Designing an antibody against a DUF1918 domain

A lone cysteine, set in a short loop between two strands, marks this site on the DUF1918 domain-containing protein from Mycolicibacterium. Around it lie valines, tyrosines and several charged side chains. Every structure and binding outcome here was predicted by a model, and none was measured experimentally.

Target sequence: MKERRYNGFEYIDVEDYEIGDRVIARYDAHLGPGKIVDVRDVCGVDLYIVKFDDPGRADGGYTDDALKRARTAGG

Starting antibody Fv: VH: EVQLVQSGAEVKKPGDSLKISCKGSGYFSSSEYIGWVRQKPGKGLEWMGIIRPSRSNTRYSPSSLGQVSISVDKSISTAYLQWSSLKASDTAMYYCARMILGGPSPYSSLLFDYWGQGTLVTVSS VL: QSVLTQPPSVSAAPGQKVTISCSGSNSNIGSFSVSWYQQLPETAPKLLIYENNKRPSGIPDRFSGSKSGTSATLGITGLQTGDEADYYCGTDDSSLKAEVFGTGTKVTVL

A model of the two together, with the target as the first chain:
Amino acid sequence: MKERRYNGFEYIDVEDYEIGDRVIARYDAHLGPGKIVDVRDVCGVDLYIVKFDDPGRADGGYTDDALKRARTAGG
Amino acid sequence: EVQLVQSGAEVKKPGDSLKISCKGSGYFSSSEYIGWVRQKPGKGLEWMGIIRPSRSNTRYSPSSLGQVSISVDKSISTAYLQWSSLKASDTAMYYCARMILGGPSPYSSLLFDYWGQGTLVTVSS
Amino acid sequence: QSVLTQPPSVSAAPGQKVTISCSGSNSNIGSFSVSWYQQLPETAPKLLIYENNKRPSGIPDRFSGSKSGTSATLGITGLQTGDEADYYCGTDDSSLKAEVFGTGTKVTVL
């Protein structure tokens, strides 16, 4: 499900994510794309665990508003 | 800048109902989380629960579940903590605070980065 | 009872260092990052340390945090009378499905 949210300075598209989805860290795009490998419940807040494609990158944990979908290469 | 302003001190009797408020500055963002923390006289901090205003979903601590109600009115950027029947043991300072995840880590925990000034609730016969 | 245990009090002379321990378990400190809060007398708590060892803007570097295993430590160097406060560790607990705070430590400057 998509939702537009105001993050304090702009409206962004906030999506519902699932394990397996390909994503980019919205505010750290230099980390490159990755894949959601787990979702943890932190007292009612979903924390999405991302394994980045670059093997030199440590895994990350993100809320839904800190992610965006990775672009599909070439069509 | 986040600011949380709480309603004033309350003096109540056992059995009274009560609803205290926590008003956020500016637009009460749908992506912010609001938590409630109590501190009984001479005691430490105790988390009571969290609400995500955008979805009005809540999680309560085991000790608070069924004892209080957390709600939000997004139109006035205000979160509430509510009792239907106060007990003397509810005497405490009640804080609201913004809760966020601390960073982009698989081990991130929720933290309380901005706190209201507190609402003192005294319940005595 | 809190699942995060802190010493009830610590004290030292001005300019000295104190450390405050926070002892937990695999379900809390062992699995989640730790935050620390300062509560000055008659005031609301304030975030002091987050993500084990990071300081928010405005917190001087004489405050430091660390985590090892199921324990966390807050360090305060250059102790000043303005540091007299209660200090709490905080983190998530997966077994309780709750945020938990430590039992609190009163710092006294002698």

Numbering is sequential along each chain. Antibody residues carry VH or VL, and unprefixed residues belong to the target. Each step was compared with the incumbent, the best design up to that point.

1. VH Y33F + VL K97R ranked level with the starting design, which remained the incumbent. VH F33 lay against V45 as the tyrosine had, suggesting that the hydroxyl mattered little. In CDR-L3, a lysine that grazed C43 became an arginine with a salt bridge to D41, and VL D92 gained a hydrogen bond to the C43 backbone. The added polar contacts brought no net benefit.

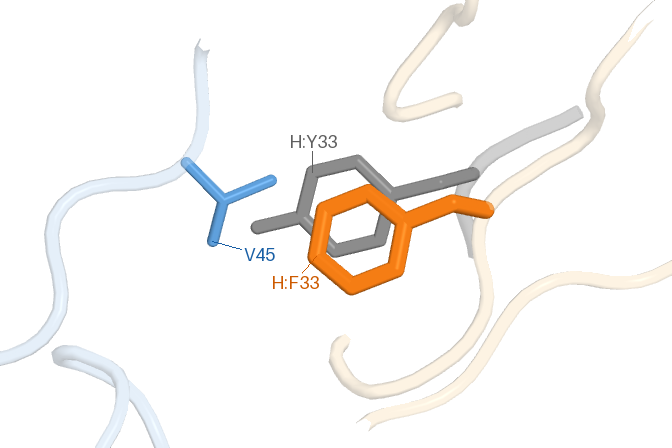
VH Y33F beside target V45, with the old side chain gray, the new one orange and target residues blue. These views use one predicted model apiece and draw its polar contacts as dashes; the text goes by what most predictions agree on, which may be fewer bonds.

2. VL E99F ranked higher and became the incumbent. The CDR-L3 glutamate had hardly reached C43, whereas the phenylalanine packed against it, and VH L110 and VL D92 now did too. Cysteine is fairly hydrophobic, so replacing a nearby charge with an uncharged contact probably helped the antibody close around it.

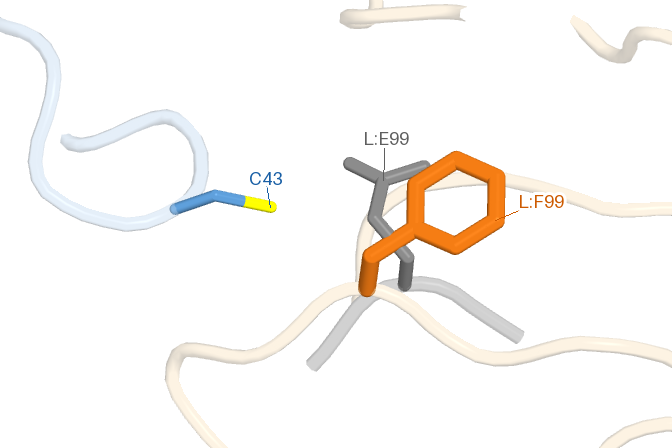
VL E99F beside target C43.

3. VH R55W + VH P104Y ranked higher, and both were carried forward. The CDR-H2 arginine had formed salt bridges with E3, D16 and D64, but also pressed against the like-charged R5. Tryptophan instead packed on R5 and V14 and hydrogen-bonded to E3, while VH R52 was no longer close to R5. In CDR-H3, tyrosine kept the proline's backbone hydrogen bond with G61 and its contact with Y62, and added A66. Relief of repulsion may have outweighed the lost salt bridges, though this step could not separate the two mutations.

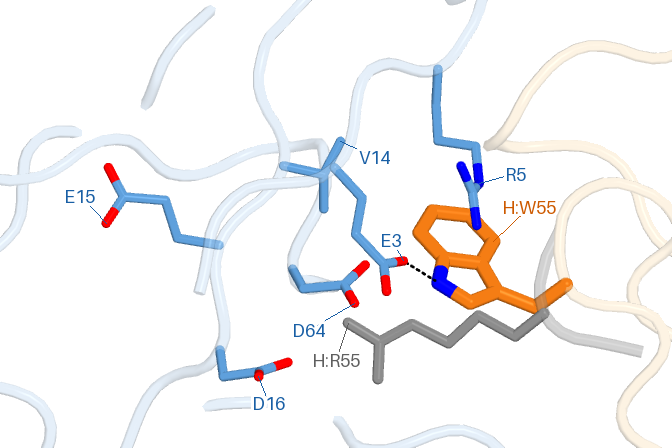
VH R55W among target E3, R5, V14, E15, D16 and D64.

4. VH Y104K + VH S105Y + VH P106N + VL S31W ranked far lower and was dropped. The model could not place the antibody reliably, so only the old contacts offered clues. VH P106 had rested on I49, D59 and G60, and its backbone, like that of VL S31, had hydrogen-bonded to R40. Rewriting three consecutive CDR-H3 residues, including a rigid proline, may have spoiled the loop's fit.

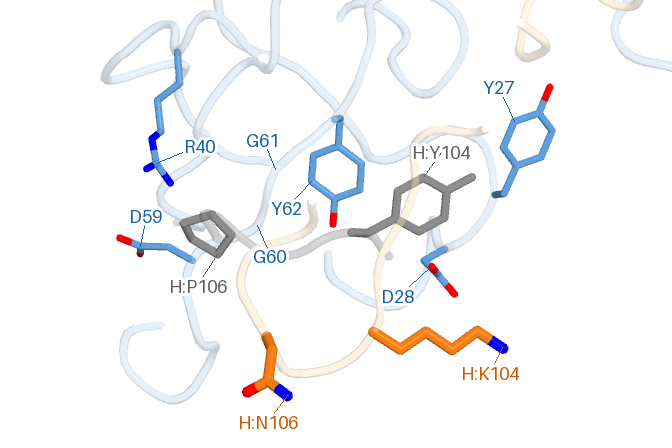
VH P106N and VH Y104K, laid onto the earlier pose, near target Y27, D28, R40 and D59 through Y62.

5. VH F28L + VH S30Y + VH P106N + VL D92W fell far below the incumbent, which stood. The pose was again uncertain. VH S30 in CDR-H1 had hydrogen-bonded to the Y6 backbone and to D65, and VL D92 had sat against V42 and C43, so large rings may have crowded either place. Sharing VH P106N with step 4 made that mutation a suspect, without isolating it.

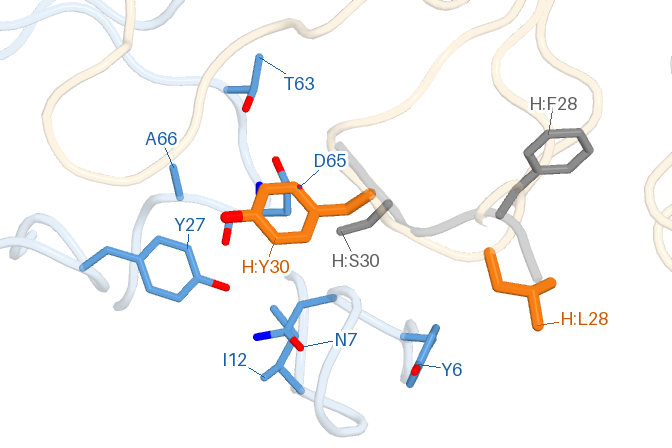
VH S30Y and VH F28L, laid onto the earlier pose, near target Y6, N7, I12, Y27, T63, D65 and A66.

6. VH S30H + VH Y33R + VH L101K + VH Y104N also ranked far lower and was discarded. No dependable complex emerged. VH Y33 and VH L101 had covered V45 and L47, and charged replacements probably suited that nonpolar surface poorly. The changes at VH 30 and VH 104, both sites of backbone pairing, could also have contributed.

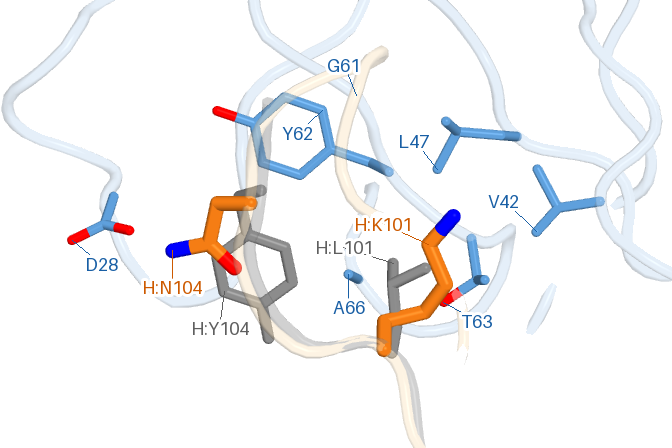
VH Y104N and VH L101K, laid onto the earlier pose, near target D28, V42, L47, G61, Y62, T63 and A66.

7. VH Y27L + VH Y104F left the ranking about unchanged, and the incumbent stayed. Leucine took over the CDR-H1 contact with Y6, while phenylalanine kept G61 and Y62 but let go of A66. VH W55 lost its hydrogen bond to E3, and VH K74 came near R5. Neither tyrosine appeared essential.

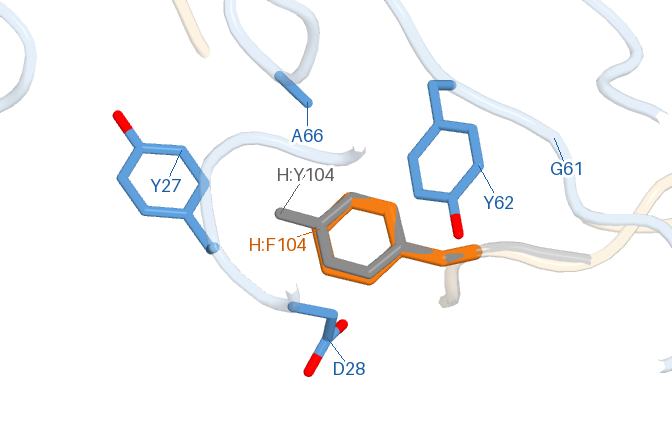
VH Y104F near target Y27, D28, G61, Y62 and A66.

8. VH L101F + VL F32Y ranked about the same and was not kept. The larger CDR-H3 residue spread from L47 onto V42, V45 and T63. In CDR-L1, tyrosine kept the packing on R40 and added a hydrogen bond to the D41 backbone. The contacts did not explain why this fuller interface fared no better.

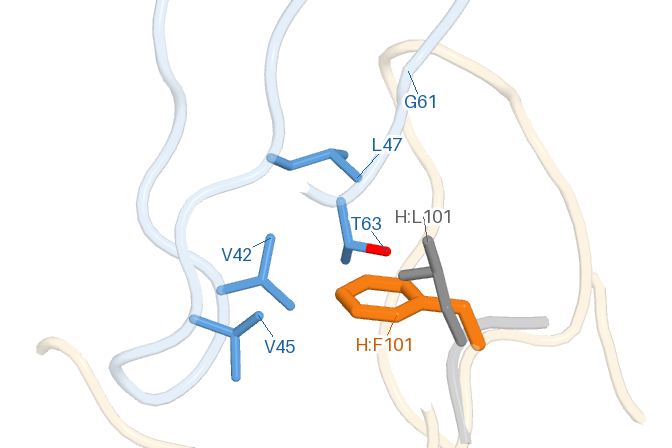
VH L101F among target V42, V45, L47, G61 and T63.

9. VH Y104P + VL D92S roughly tied with the incumbent, which was retained. The restored proline held G61 and Y62 without A66, and serine only brushed V42 and C43, where aspartate had packed. Since proline served about as well here, the gain in step 3 more likely came from VH R55W.

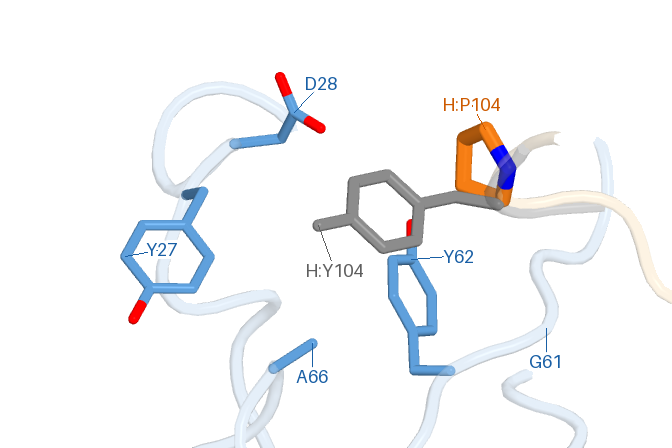
VH Y104P near target Y27, D28, G61, Y62 and A66.

10. VH W55R + VH Y104P + VL D92S + VL F99R ranked lower and was set aside. It differed from step 9 only by the two arginines, which implicated one or both. VH R55 recovered its salt bridges along with its closeness to R5, and VL R99 packed on C43 but put a charge beside it. Either could have been the cost.

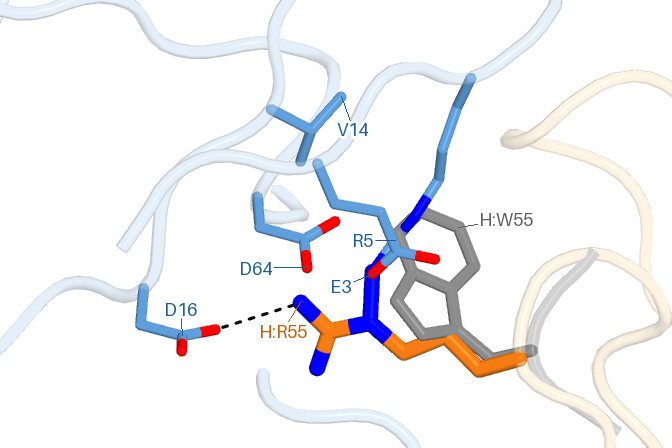
VH W55R among target E3, R5, V14, D16 and D64.

11. With VH R52L + VH S54R, the design ranked far lower, and the incumbent held. VH R52 had formed salt bridges with D64 and D65, whereas leucine found no stable partner. VH 54 traded a backbone hydrogen bond to R5 for a glancing touch on Y6. CDR-H1 lost contacts with D65, and VH W55 lost E3. Leaving the two aspartates without their arginine was a plausible cause, although untested alone.

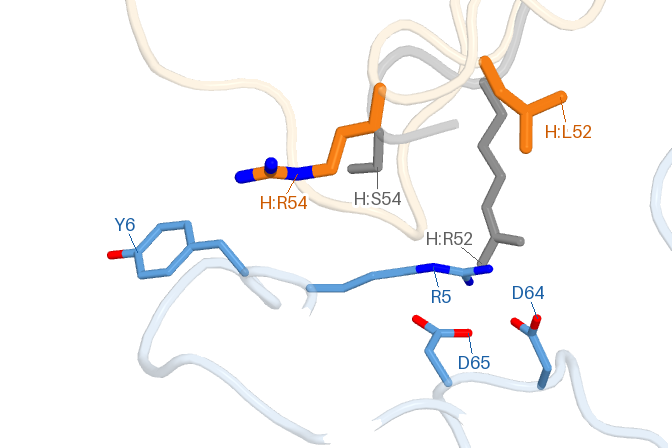
VH S54R and VH R52L near target R5, Y6, D64 and D65.

12. VH S30Q + VH S31Y + VH I50L + VL A98S ranked lower and was not adopted. The two CDR-H1 serines had supplied hydrogen bonds to Y6 and D65, and neither larger replacement kept a lasting contact. VH W55 also left V14. VH L50 packed more closely on C43, while VL 98 still just skimmed it. The likeliest reading was that CDR-H1 needed small residues to lie close.

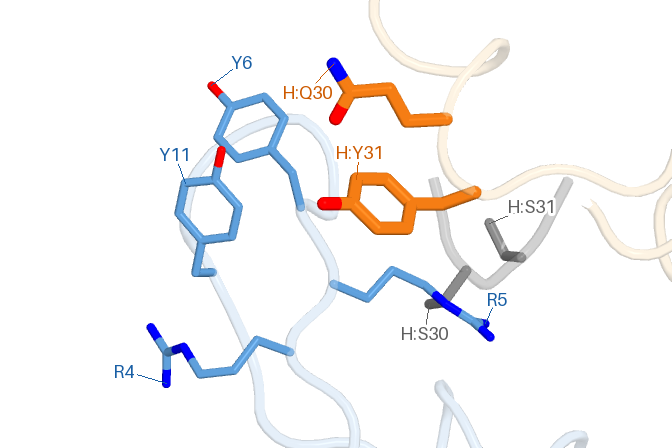
VH S30Q and VH S31Y near target R4, R5, Y6 and Y11, with the old binder laid onto the new pose.

13. VH F28W + VH W55T + VL D92T + VL F99S ranked higher, and all four entered the incumbent. VH W28 stayed marginal to Y6. VH T55 kept R5 but gave up E3 and V14, and VH S30 gained packing and a hydrogen bond with R5, although VH S54 lost its own bond and VH R52 drew near that charge again. VL T92 packed on V42, and VL S99 still packed on C43. No single mutation could be credited, but VH 55 and VL 99 evidently did not need aromatic rings. Being uncharged may have mattered more.

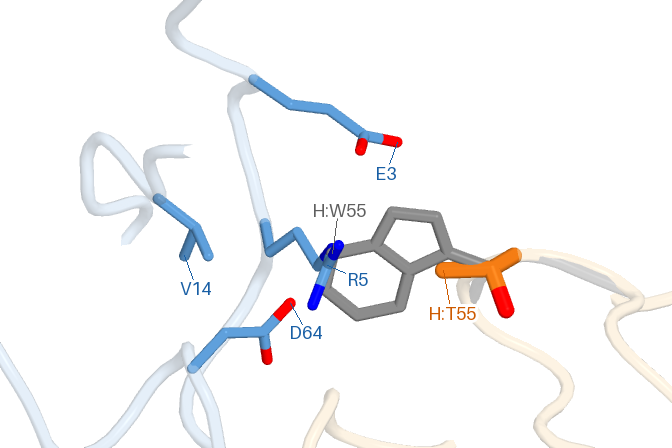
VH W55T near target E3, R5, V14 and D64.

14. VH S29G + VH Y33P + VH Y104T + VH S109L ranked far lower and was abandoned. No trustworthy pose was found. VH S29 had packed on Y6 and N7, VH Y33 on V45, and VH Y104 on Y62 and A66, while VH S109 had scarcely met V42. Glycine and proline alter backbone preferences, so CDR-H1 may have lost its shape as well as its contacts.

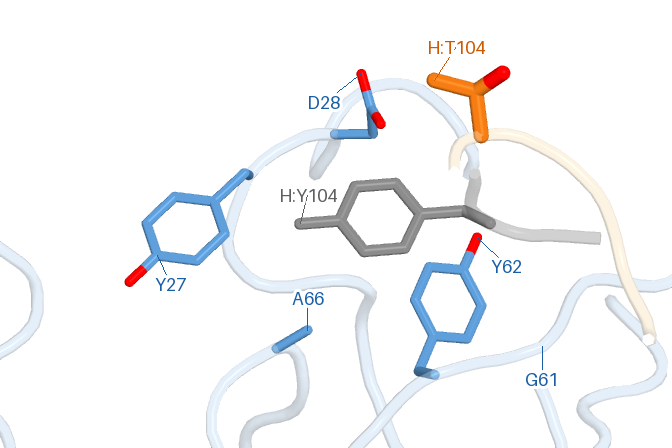
VH Y104T, laid onto the earlier pose, near target Y27, D28, G61, Y62 and A66.

15. VL S31D made no real difference to the ranking and was not taken up. The aspartate preserved the CDR-L1 backbone hydrogen bond to R40 and added a salt bridge with it. Such a pair may gain little, since both charges must shed water to meet.

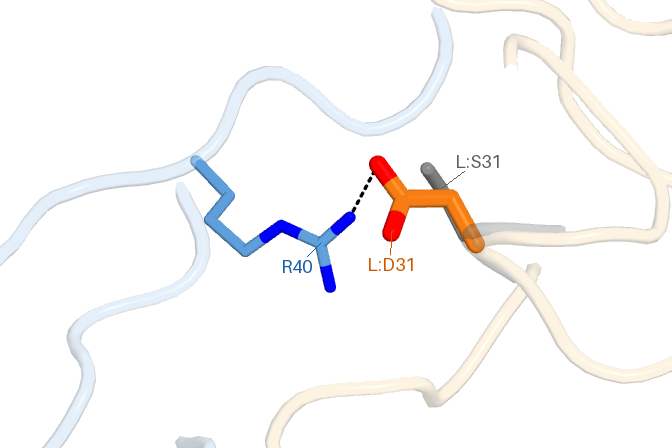
VL S31D beside target R40.

16. VH S109R + VH L110F ranked far lower, leaving the incumbent in place. The model produced no reliable pose. VH L110 had fitted against V42, C43 and V45, with VH S109 at the edge of V42. A larger ring, a long charged neighbor, or both may have disrupted that fit.

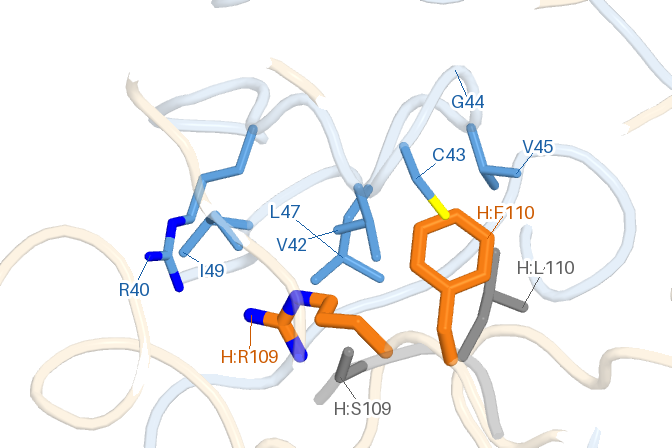
VH L110F and VH S109R, laid onto the earlier pose, near target R40, V42 through V45, L47 and I49.

The best design came from step 13. It ranked far higher than the start, with a confidently predicted interface, and carried VH F28W + VH R55T + VH P104Y + VL D92T + VL E99S.

Final antibody Fv: VH: EVQLVQSGAEVKKPGDSLKISCKGSGYWSSSEYIGWVRQKPGKGLEWMGIIRPSTSNTRYSPSSLGQVSISVDKSISTAYLQWSSLKASDTAMYYCARMILGGYSPYSSLLFDYWGQGTLVTVSS VL: QSVLTQPPSVSAAPGQKVTISCSGSNSNIGSFSVSWYQQLPETAPKLLIYENNKRPSGIPDRFSGSKSGTSATLGITGLQTGDEADYYCGTTDSSLKASVFGTGTKVTVL

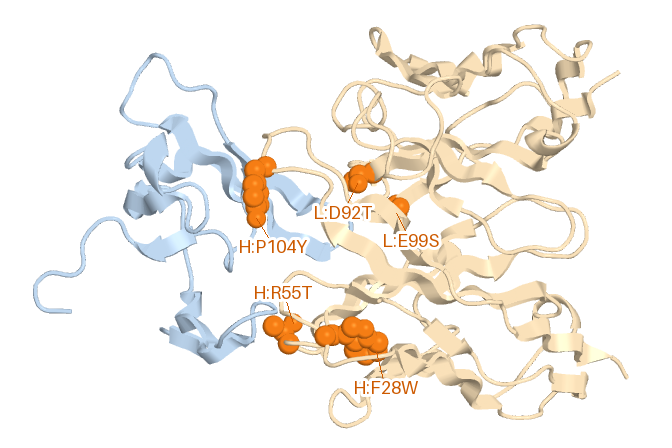
The final complex, target pale blue and antibody pale orange, with side chains that differ from the start as orange spheres.

The predictions favored uncharged cover for V42, C43, V45 and L47: an aromatic at VH 33, leucine at VH 110, leucine or phenylalanine at VH 101, and a neutral residue at VL 99. They favored arginine at VH 52 facing D64 and D65, serines at VH 30 and VH 31 along Y6 and D65, and a neutral VH 55 beside R5. In CDR-H3, the better designs kept VH P106 against I49, D59 and G60, and tyrosine, phenylalanine or proline at VH 104, paired through the backbone with G61.

Extra salt bridges to R40 or D41 brought no predicted gain. The changes to avoid, mostly seen in combination, were charges on the nonpolar patch, arginine at VH 55, bulk at VH 30 or VH 31, and loss of VH R52 or VH P106.